A binder for this site on a bacterial archease domain-containing protein had to cover a chemically mixed surface. Exposed aromatic rings, which favor nonpolar company, lay among acidic side chains, which are costly to bury without a charged or polar partner.

The target sequence: MGRYEFLEEVALADCAVDVEGNDLDDLFATAAAALADVMVDPATVPSTVERTIALTAPQLDLLLYDWLSELIYRKDRDREVFTRAEVRVSGAGPFELTARVHGGVLDPERTALRADAKAVTFHQFALTSTDGAWRARIVIDI

The starting design, a 63-residue minibinder: GSAFLRKVLRRIKRRRSREDQLAQMRPYIRHYPDDPEFWRLVNEIFSPEEIAAILAIYEEHNQ

A model of the two together, with the target as the first chain:
Amino acid sequence: MGRYEFLEEVALADCAVDVEGNDLDDLFATAAAALADVMVDPATVPSTVERTIALTAPQLDLLLYDWLSELIYRKDRDREVFTRAEVRVSGAGPFELTARVHGGVLDPERTALRADAKAVTFHQFALTSTDGAWRARIVIDI
Amino acid sequence: GSAFLRKVLRRIKRRRSREDQLAQMRPYIRHYPDDPEFWRLVNEIFSPEEIAAILAIYEEHNQ
């Protein structure tokens, strides 16, 4: 008399984040901080690494997507997480971003890890402006 | 390295949504546009239909 138990794998759910900023620079910086906070407790990441990033895109929502994807790319390649950014967004199509990012190398013995951000998903990804303020919906595959 | 790119490209290949698959290729196309090993791996891992879509993103980046 055998028993069977099917183990349903408990996958980490996608993480949806709503972000607001007073202008585009603030929105992009806030989105970067939110992405880091999904992955780590920011207070446990020392500020020992500084990098610069420059991007160009034909549309603002694509620029925001590429911005967050760049941060994930650097985490995957170099194991660096950036908890703070100074961002400048300019142009009227094509749009340009320049940024200085601050963070550190992931140290599993010291950093309080929450989740691994594997990618931003473009599905349900949105960037809008209302009354001079900016809002984004960001969906992260964790 | 080549091991890093292979692992990532295989993860992207497994995406069920064409939209997400192509979006997730964007940073790699940006960082490796002229890298022969990157394109060799793309040709190894992706179907011809998928490669055509990936090349359209490459053309968008390099207008």
């Amino acid at each position: 008399m055998g028993r069977y138990e099917f183990l349903e794998e408990v996958a980490l759910a996608d993480c949806a984040v709503d972000v607001e900023g007073n202008d585009l620079d603030d929105l992009f910086a806030t989105a970067a901080a939110a992405l880091a906070d999904v992955m780590v407790d920011p207070a446990t990441v020392p500020s020992t690494v500084e990098r610069t990033i420059a991007l160009t895109a034909p549309q603002l929502d694509l620029l925001l997507y590429d911005w967050l994807s760049e941060l994930i790319y650097r985490k995957d390649r170099d194991r660096e997480v950036f908890t703070r950014a100074e961002v400048r967004v300019s142009g009227a199509g094509p749009f340009e971003l320049t940024a200085r990012v601050h963070g550190g190398v992931l140290d599993p013995e010291r950093t309080a890890l929450r989740a691994d951000a594997k990618a931003v998903t473009f599905h349900q990804f949105a960037l809008t402006s209302t009354d001079g303020a900016w809002r984004a919906r960001i969906v992260i595959d964790i | 390295g080549s091991a890093f790119l292979r692992k990532v490209l295989r993860r992207i290949k497994r995406r069920r949504s064409r939209e997400d698959q192509l979006a997730q290729m964007r940073p790699y196309i940006r960082h490796y546009p002229d890298d022969p090993e990157f394109w060799r791996l793309v040709n190894e891992i992706f179907s011809p239909e998928e490669i055509a879509a990936i090349l359209a993103i490459y053309e968008e980046h390099n207008q």

All structures here were modelled, and every verdict on binding is a prediction drawn from them rather than a measurement. A script chose the edits, each time starting from the current lead. Edited residues belong to the binder, and the partners they touched belong to the target.

## Mutant 1: G1D and R15Q

Gly1 had no lasting contact, while Arg15, in a loop, formed a salt bridge with the target's Asp141. The predicted interface was better than the starting design's, making this the current lead. Asp1 stayed free, Gln15 only grazed Asp141, and the binder's Asp20 gained a hydrogen bond to His123. The salt bridge was apparently dispensable.

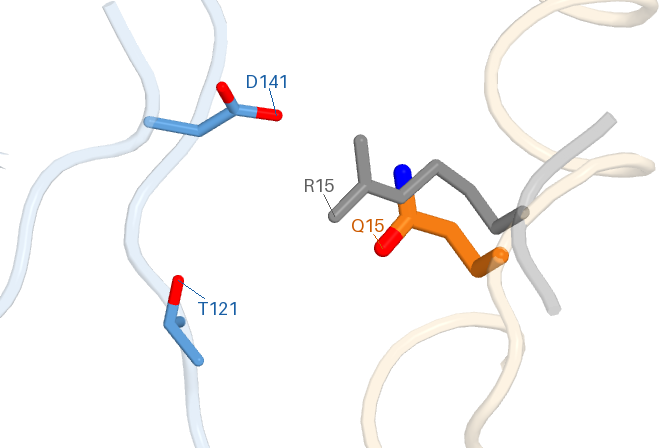
R15Q near Thr121 and Asp141, with the old side chain gray, the new one orange and target residues blue. In every panel, a dashed line is a polar contact in that particular model; the text counts only contacts that most of the models share.

## Mutant 2: R11A and H31Y

Arg11, on the first helix, lay against Lys118 and hydrogen-bonded to its backbone. His31, on the second, hydrogen-bonded to Glu70 and touched Tyr73. Predicted recognition was far poorer than in the current lead, and no reliable pose emerged. Alanine cannot make arginine's bond, and tyrosine may have been too long for histidine's place.

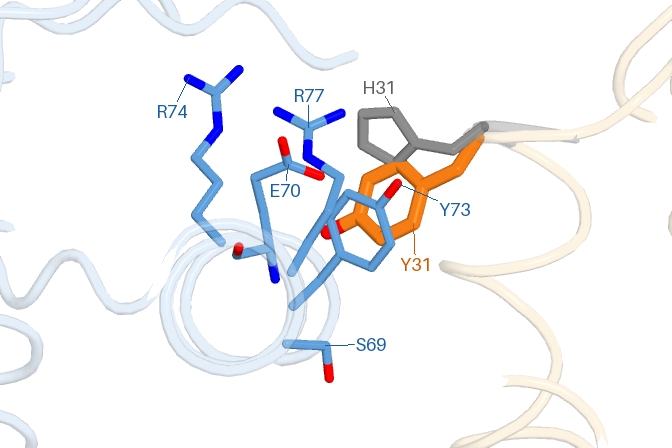
H31Y overlaid on the earlier pose, near Glu70, Tyr73 and Arg77.

## Mutant 3: E19K, D20A and Y28L

On the second helix, Glu19 touched Phe122 and His123, Asp20 hydrogen-bonded to both, and Tyr28 rested on Tyr73. Expected affinity was much lower, and the binder could not be placed with confidence. Losing two acids and a ring together left the cause unclear.

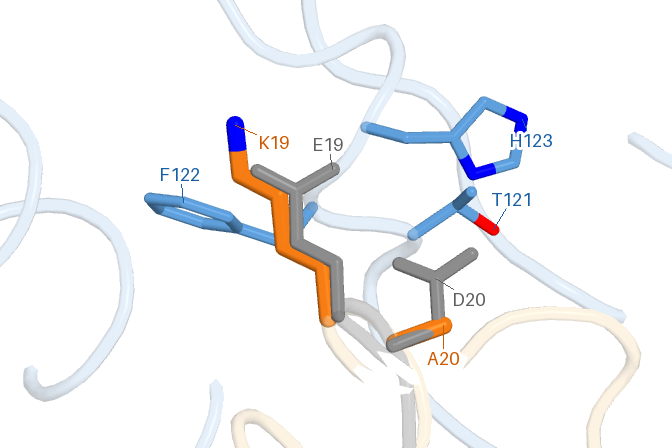
D20A and E19K overlaid on the earlier pose, beside Thr121, Phe122 and His123.

## Mutant 4: R30K and Y32F

Arg30 touched Leu55 and paired with Glu70, while Tyr32, in the following loop, hydrogen-bonded to Tyr73. The modelled interaction weakened. Lys30 kept both contacts and Phe32 still leaned on Tyr73, but the hydrogen bond was gone. The missing hydroxyl was the visible suspect, though lysine may also have paired less well.

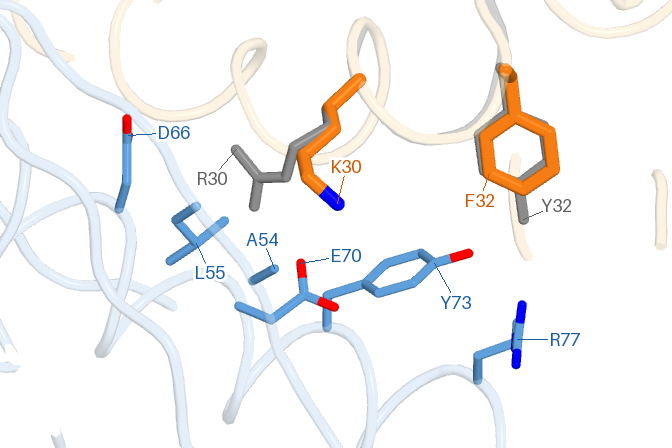
R30K and Y32F with Leu55, Glu70 and Tyr73.

## Mutant 5: E19D and R26S

Glu19 rested on Phe122 and His123; Arg26 lay across Leu62 and Tyr65 and formed a salt bridge with Asp66. The predicted interface was far worse than the current lead's. Asp19 lost contact, Ser26 merely brushed Asp66, and the binder's Asp20 and Pro27 also lost contacts. Both replacements were probably too short.

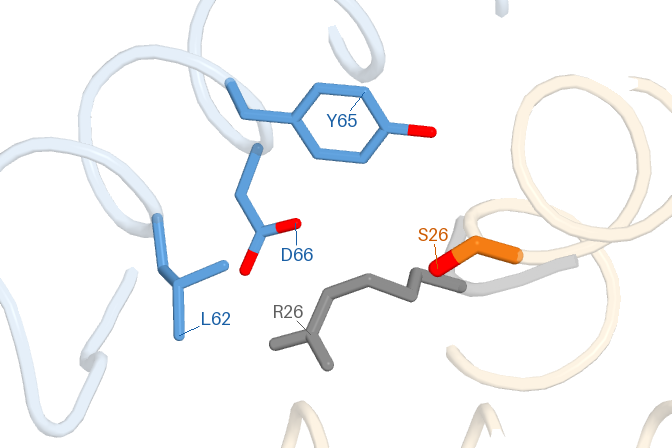
R26S with Leu62, Tyr65 and Asp66.

## Mutant 6: D20S, P27I and Y28R

Asp20 bonded to Phe122 and His123, Pro27 sat against Ser69 and Tyr73, and Tyr28 also met Tyr73. Computed recognition was far poorer, with no dependable binding arrangement. Replacing proline may have reshaped the helix, but either other edit could have been responsible.

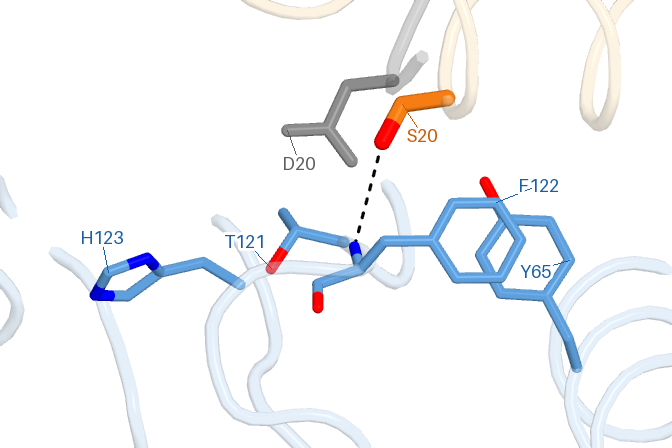
D20S with Thr121, Phe122 and His123.

## Mutant 7: F4L, R11Y and D20V

Phe4, on the first helix, covered Asp76 and Arg77. Arg11 bonded to the backbone of Lys118, and Asp20 to that of Phe122 and His123. Predicted affinity fell sharply, and the model found no convincing pose. Disturbing three separate attachment points may have been too much.

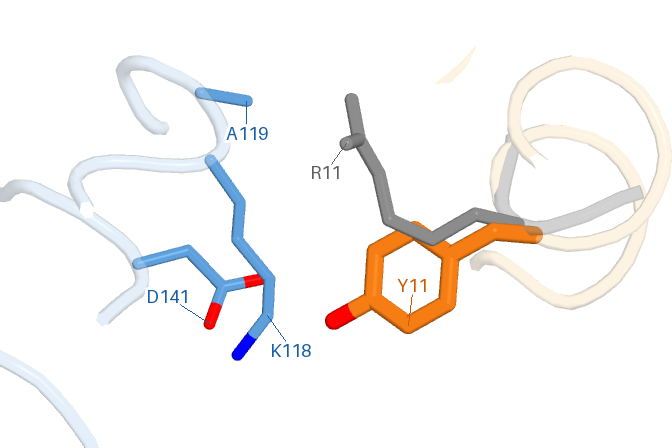
R11Y overlaid on the earlier pose, near Lys118, Ala119 and Asp141.

## Mutant 8: R26E and H31Y

Arg26 paired with Asp66, and His31 bonded to Glu70. The interaction was predicted to weaken greatly, and the binder's position became uncertain. Glu26 would have faced another acid, making repulsion a plausible contributor.

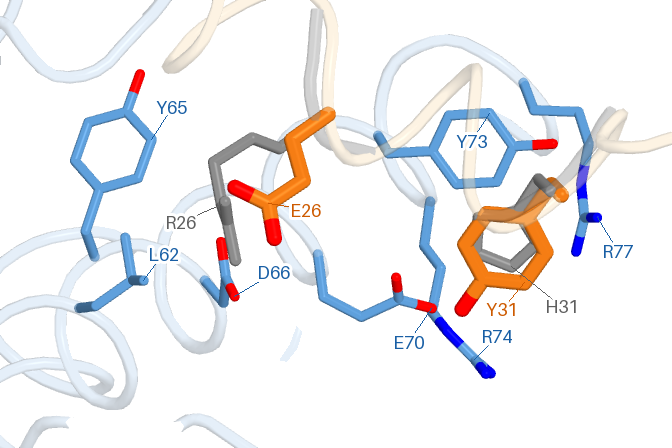
H31Y and R26E overlaid on the earlier pose, near Asp66, Glu70 and Tyr73.

## Mutant 9: F4Y and R26I

Phe4 touched Asp76 and Arg77, while Arg26 spanned Leu62, Tyr65 and Asp66. The modelled interface was much worse. The binder shifted: Tyr4 kept only Asp76, Ile26 scarcely reached Asp66, and the binder's Asp20 and Tyr32 each lost a hydrogen bond. Nonpolar bulk seemed a poor substitute for arginine's reach and charge.

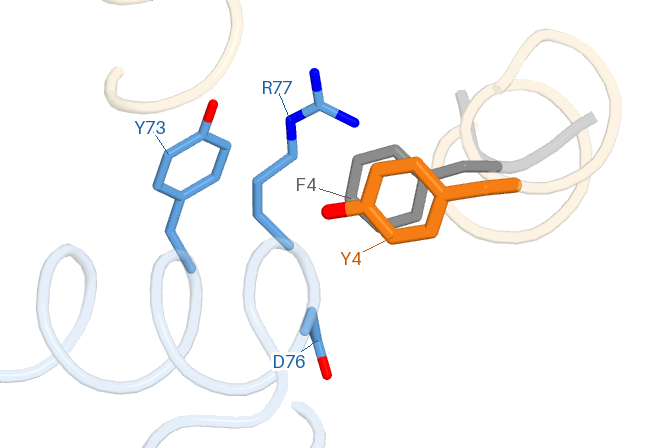
F4Y with Tyr73, Asp76 and Arg77.

## Mutant 10: D20M, Q24F and R26E

Asp20 bonded to Phe122 and His123, Gln24 touched Ala119, and Arg26 paired with Asp66. Predicted recognition was far poorer, and no trustworthy complex emerged. The charge reversal at 26 was again suspect, although it came with two losses of polar groups.

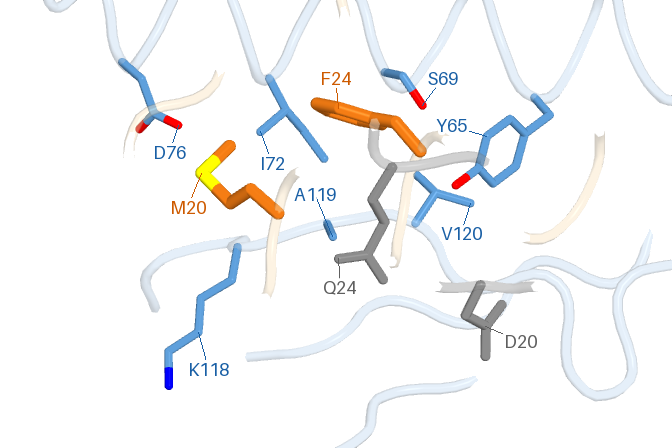
Q24F and D20M near Tyr65, Ala119 and Val120.

## Mutant 11: Q15R, E19V and R30I

Gln15 grazed Asp141, Glu19 touched Phe122 and His123, and Arg30 met Leu55 and Glu70. Expected affinity was far lower. In a shifted pose, Arg15 regained its salt bridge, Val19 kept only Phe122, and Ile30 just brushed Asp66. The restored bridge apparently could not offset the losses, including the one to Glu70.

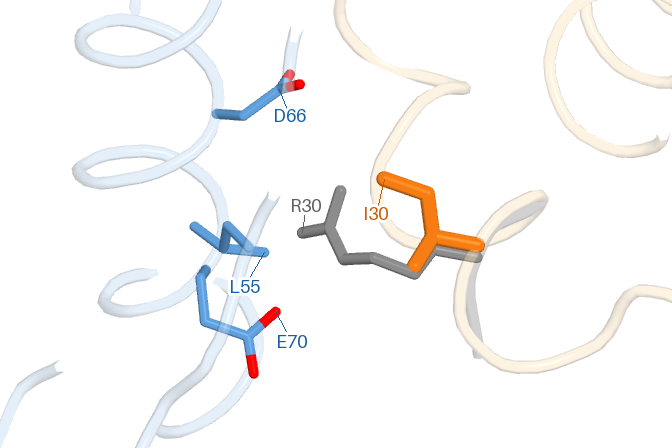
R30I with Leu55, Asp66 and Glu70.

## Mutant 12: V8Q and A23L

Val8, on the first helix, had no regular partner; Ala23, on the second, touched Tyr65 and Phe122. The modelled interaction strengthened, and this mutant became the current lead. Gln8 lightly touched Asp76, and Leu23 met the same two rings, probably filling the space between them better. The gain came even though the binder's Arg11 and Asp20 lost hydrogen bonds.

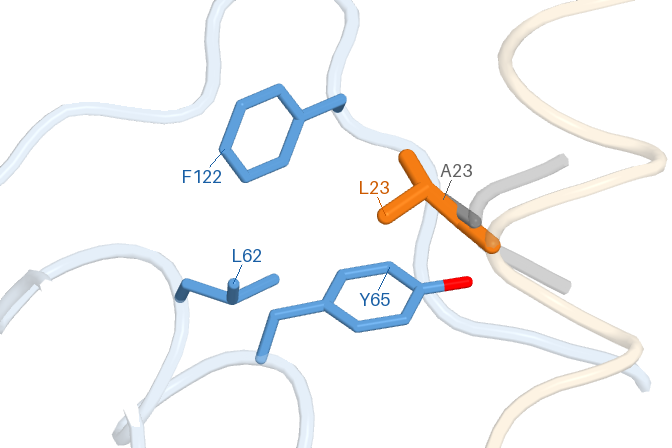
A23L with Leu62, Tyr65 and Phe122.

## Mutant 13: D20Q and R30I

Asp20 now only skimmed Thr121 and Phe122, while Arg30 still held Leu55 and Glu70. The predicted interface was far worse than the current lead's, with no settled pose. Losing the salt bridge to Glu70 was a likely cause, though the acid at 20 went too.

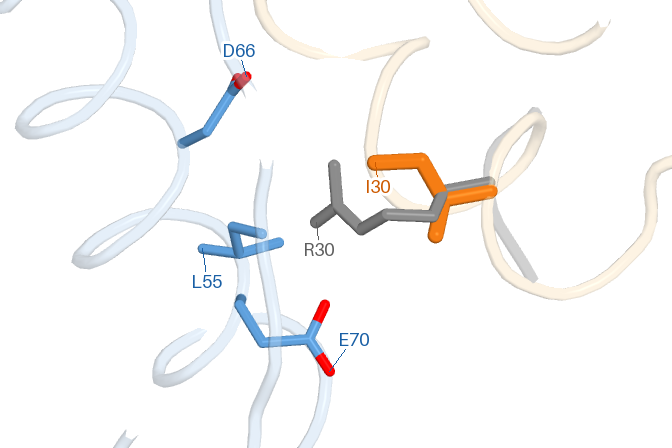
R30I overlaid on the earlier pose, near Leu55, Asp66 and Glu70.

## Mutant 14: R11Q and Y28N

Arg11 lightly touched Lys118 and Ala119, and Tyr28 rested on Tyr73. Computed recognition was poorer. Gln11 grazed Lys118, while Asn28 touched and hydrogen-bonded to Tyr73. The binder's Tyr32 lost its own bond to that residue, although Gln8 and His31 gained contacts. These additions may not have repaid the loss of a ring.

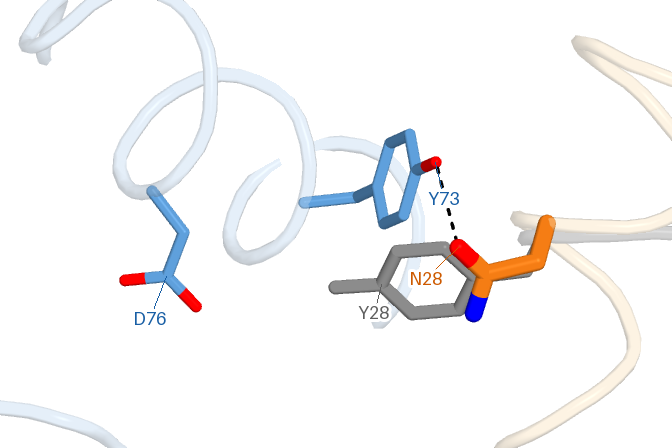
Y28N with Tyr73 and Asp76.

## Mutant 15: F4L and Y28S

Phe4 lay against Tyr73, Asp76 and Arg77, and Tyr28 against Tyr73. Predicted affinity was much lower. Leu4 and Ser28 made only glancing contacts, suggesting that smaller side chains left the patch around Tyr73 poorly covered.

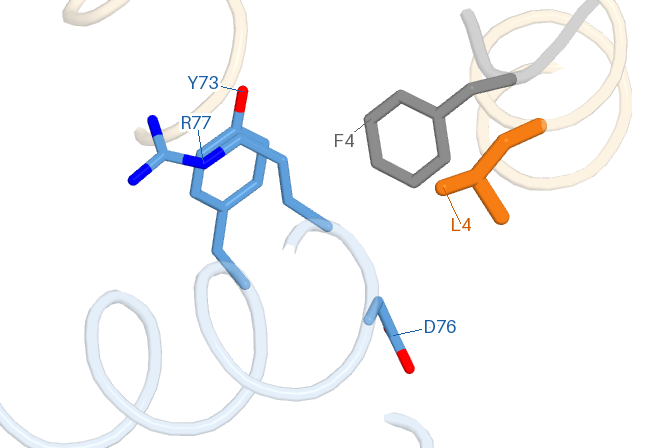
F4L with Tyr73, Asp76 and Arg77.

## Mutant 16: D20E, L22A and H61L

Asp20 skimmed Thr121 and Phe122; neither Leu22 nor His61, on the fourth helix, held a contact. The interaction was predicted to strengthen, giving a new current lead. Glu20 brushed Thr121, Ala22 stayed clear, and Leu61 just reached the target's Pro58 and Leu62. The binder's Leu23 gained a backbone hydrogen bond to Tyr65. These small changes did not clearly explain the gain.

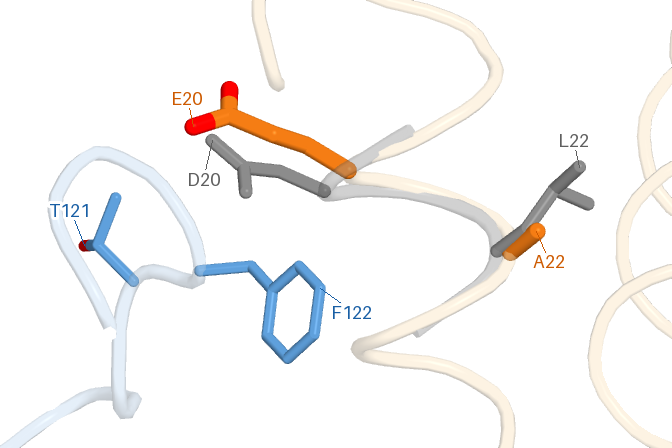
D20E and L22A with Thr121 and Phe122.

## Mutant 17: R11Y, Q24F and R30G

Arg11 touched Lys118, Gln24 met Ala119 and bonded through its backbone to Tyr65, and Arg30 held Leu55 and Glu70. The computed interface was far worse, and no credible pose remained. Glycine removed a salt bridge and may have loosened the helix, while the new rings may have crowded the target.

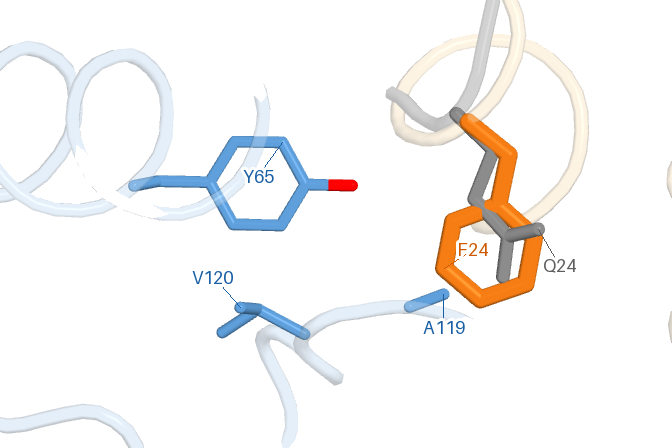
Q24F overlaid on the earlier pose, near Tyr65, Ala119 and Val120.

## Mutant 18: L23F and N62F

Leu23 sat against Tyr65 and Phe122, and Asn62, on the fourth helix, grazed Pro58. Predicted recognition was poorer than in the current lead. Phe23 additionally reached Val120 and Thr121, and the binder's Phe62 met the target's Leu62 and Tyr65. Binder residues 11, 19 and 20 gained contacts, but Arg26, Pro27 and His31 each lost one. The added bulk may have eased the second helix away from its partners.

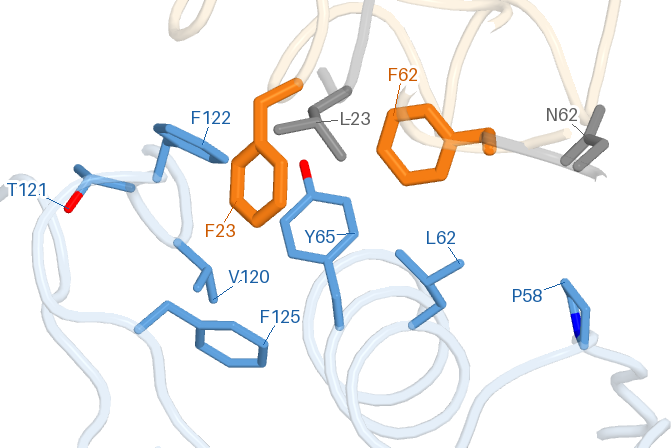
L23F and N62F near Leu62, Tyr65, Val120 and Phe122.

## What the target wanted

The best design was mutant 16, which carried G1D, V8Q, R15Q, D20E, L22A, A23L and H61L and was predicted to bind far better than the start.

Its sequence: DSAFLRKQLRRIKRQRSREEQALQMRPYIRHYPDDPEFWRLVNEIFSPEEIAAILAIYEELNQ

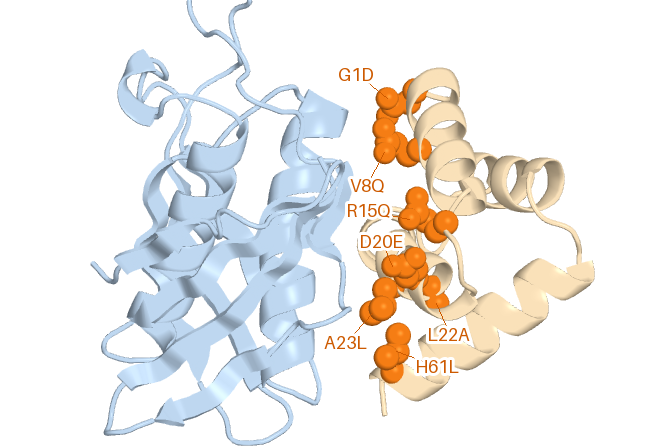
The final complex, with the target pale blue, the binder pale orange and changed side chains as orange spheres.

Because edits always came in groups, the preferences at single positions are inferences. The binder's second helix carried most of the interface. There the predictions favored arginines at 26 and 30, whose long chains covered nonpolar surface while their tips paired with the target's Asp66 and Glu70. They also favored a medium-sized hydrophobic residue, leucine, at 23, against the target's Tyr65 and Phe122.

Around the target's Tyr73, the models preferred the binder's Phe4, Pro27, Tyr28, His31 and Tyr32, with the last two supplying hydrogen bonds. Arg11 and Gln24 covered the target's Lys118 and Ala119. Only aspartate or glutamate at 20 appeared in a lead, though its final contact was slight.

The predictions disfavored mutants that removed or reversed the charges at 26 and 30, shrank the rings at 4 and 28, or put large aromatics at 11, 23, 24 or 31.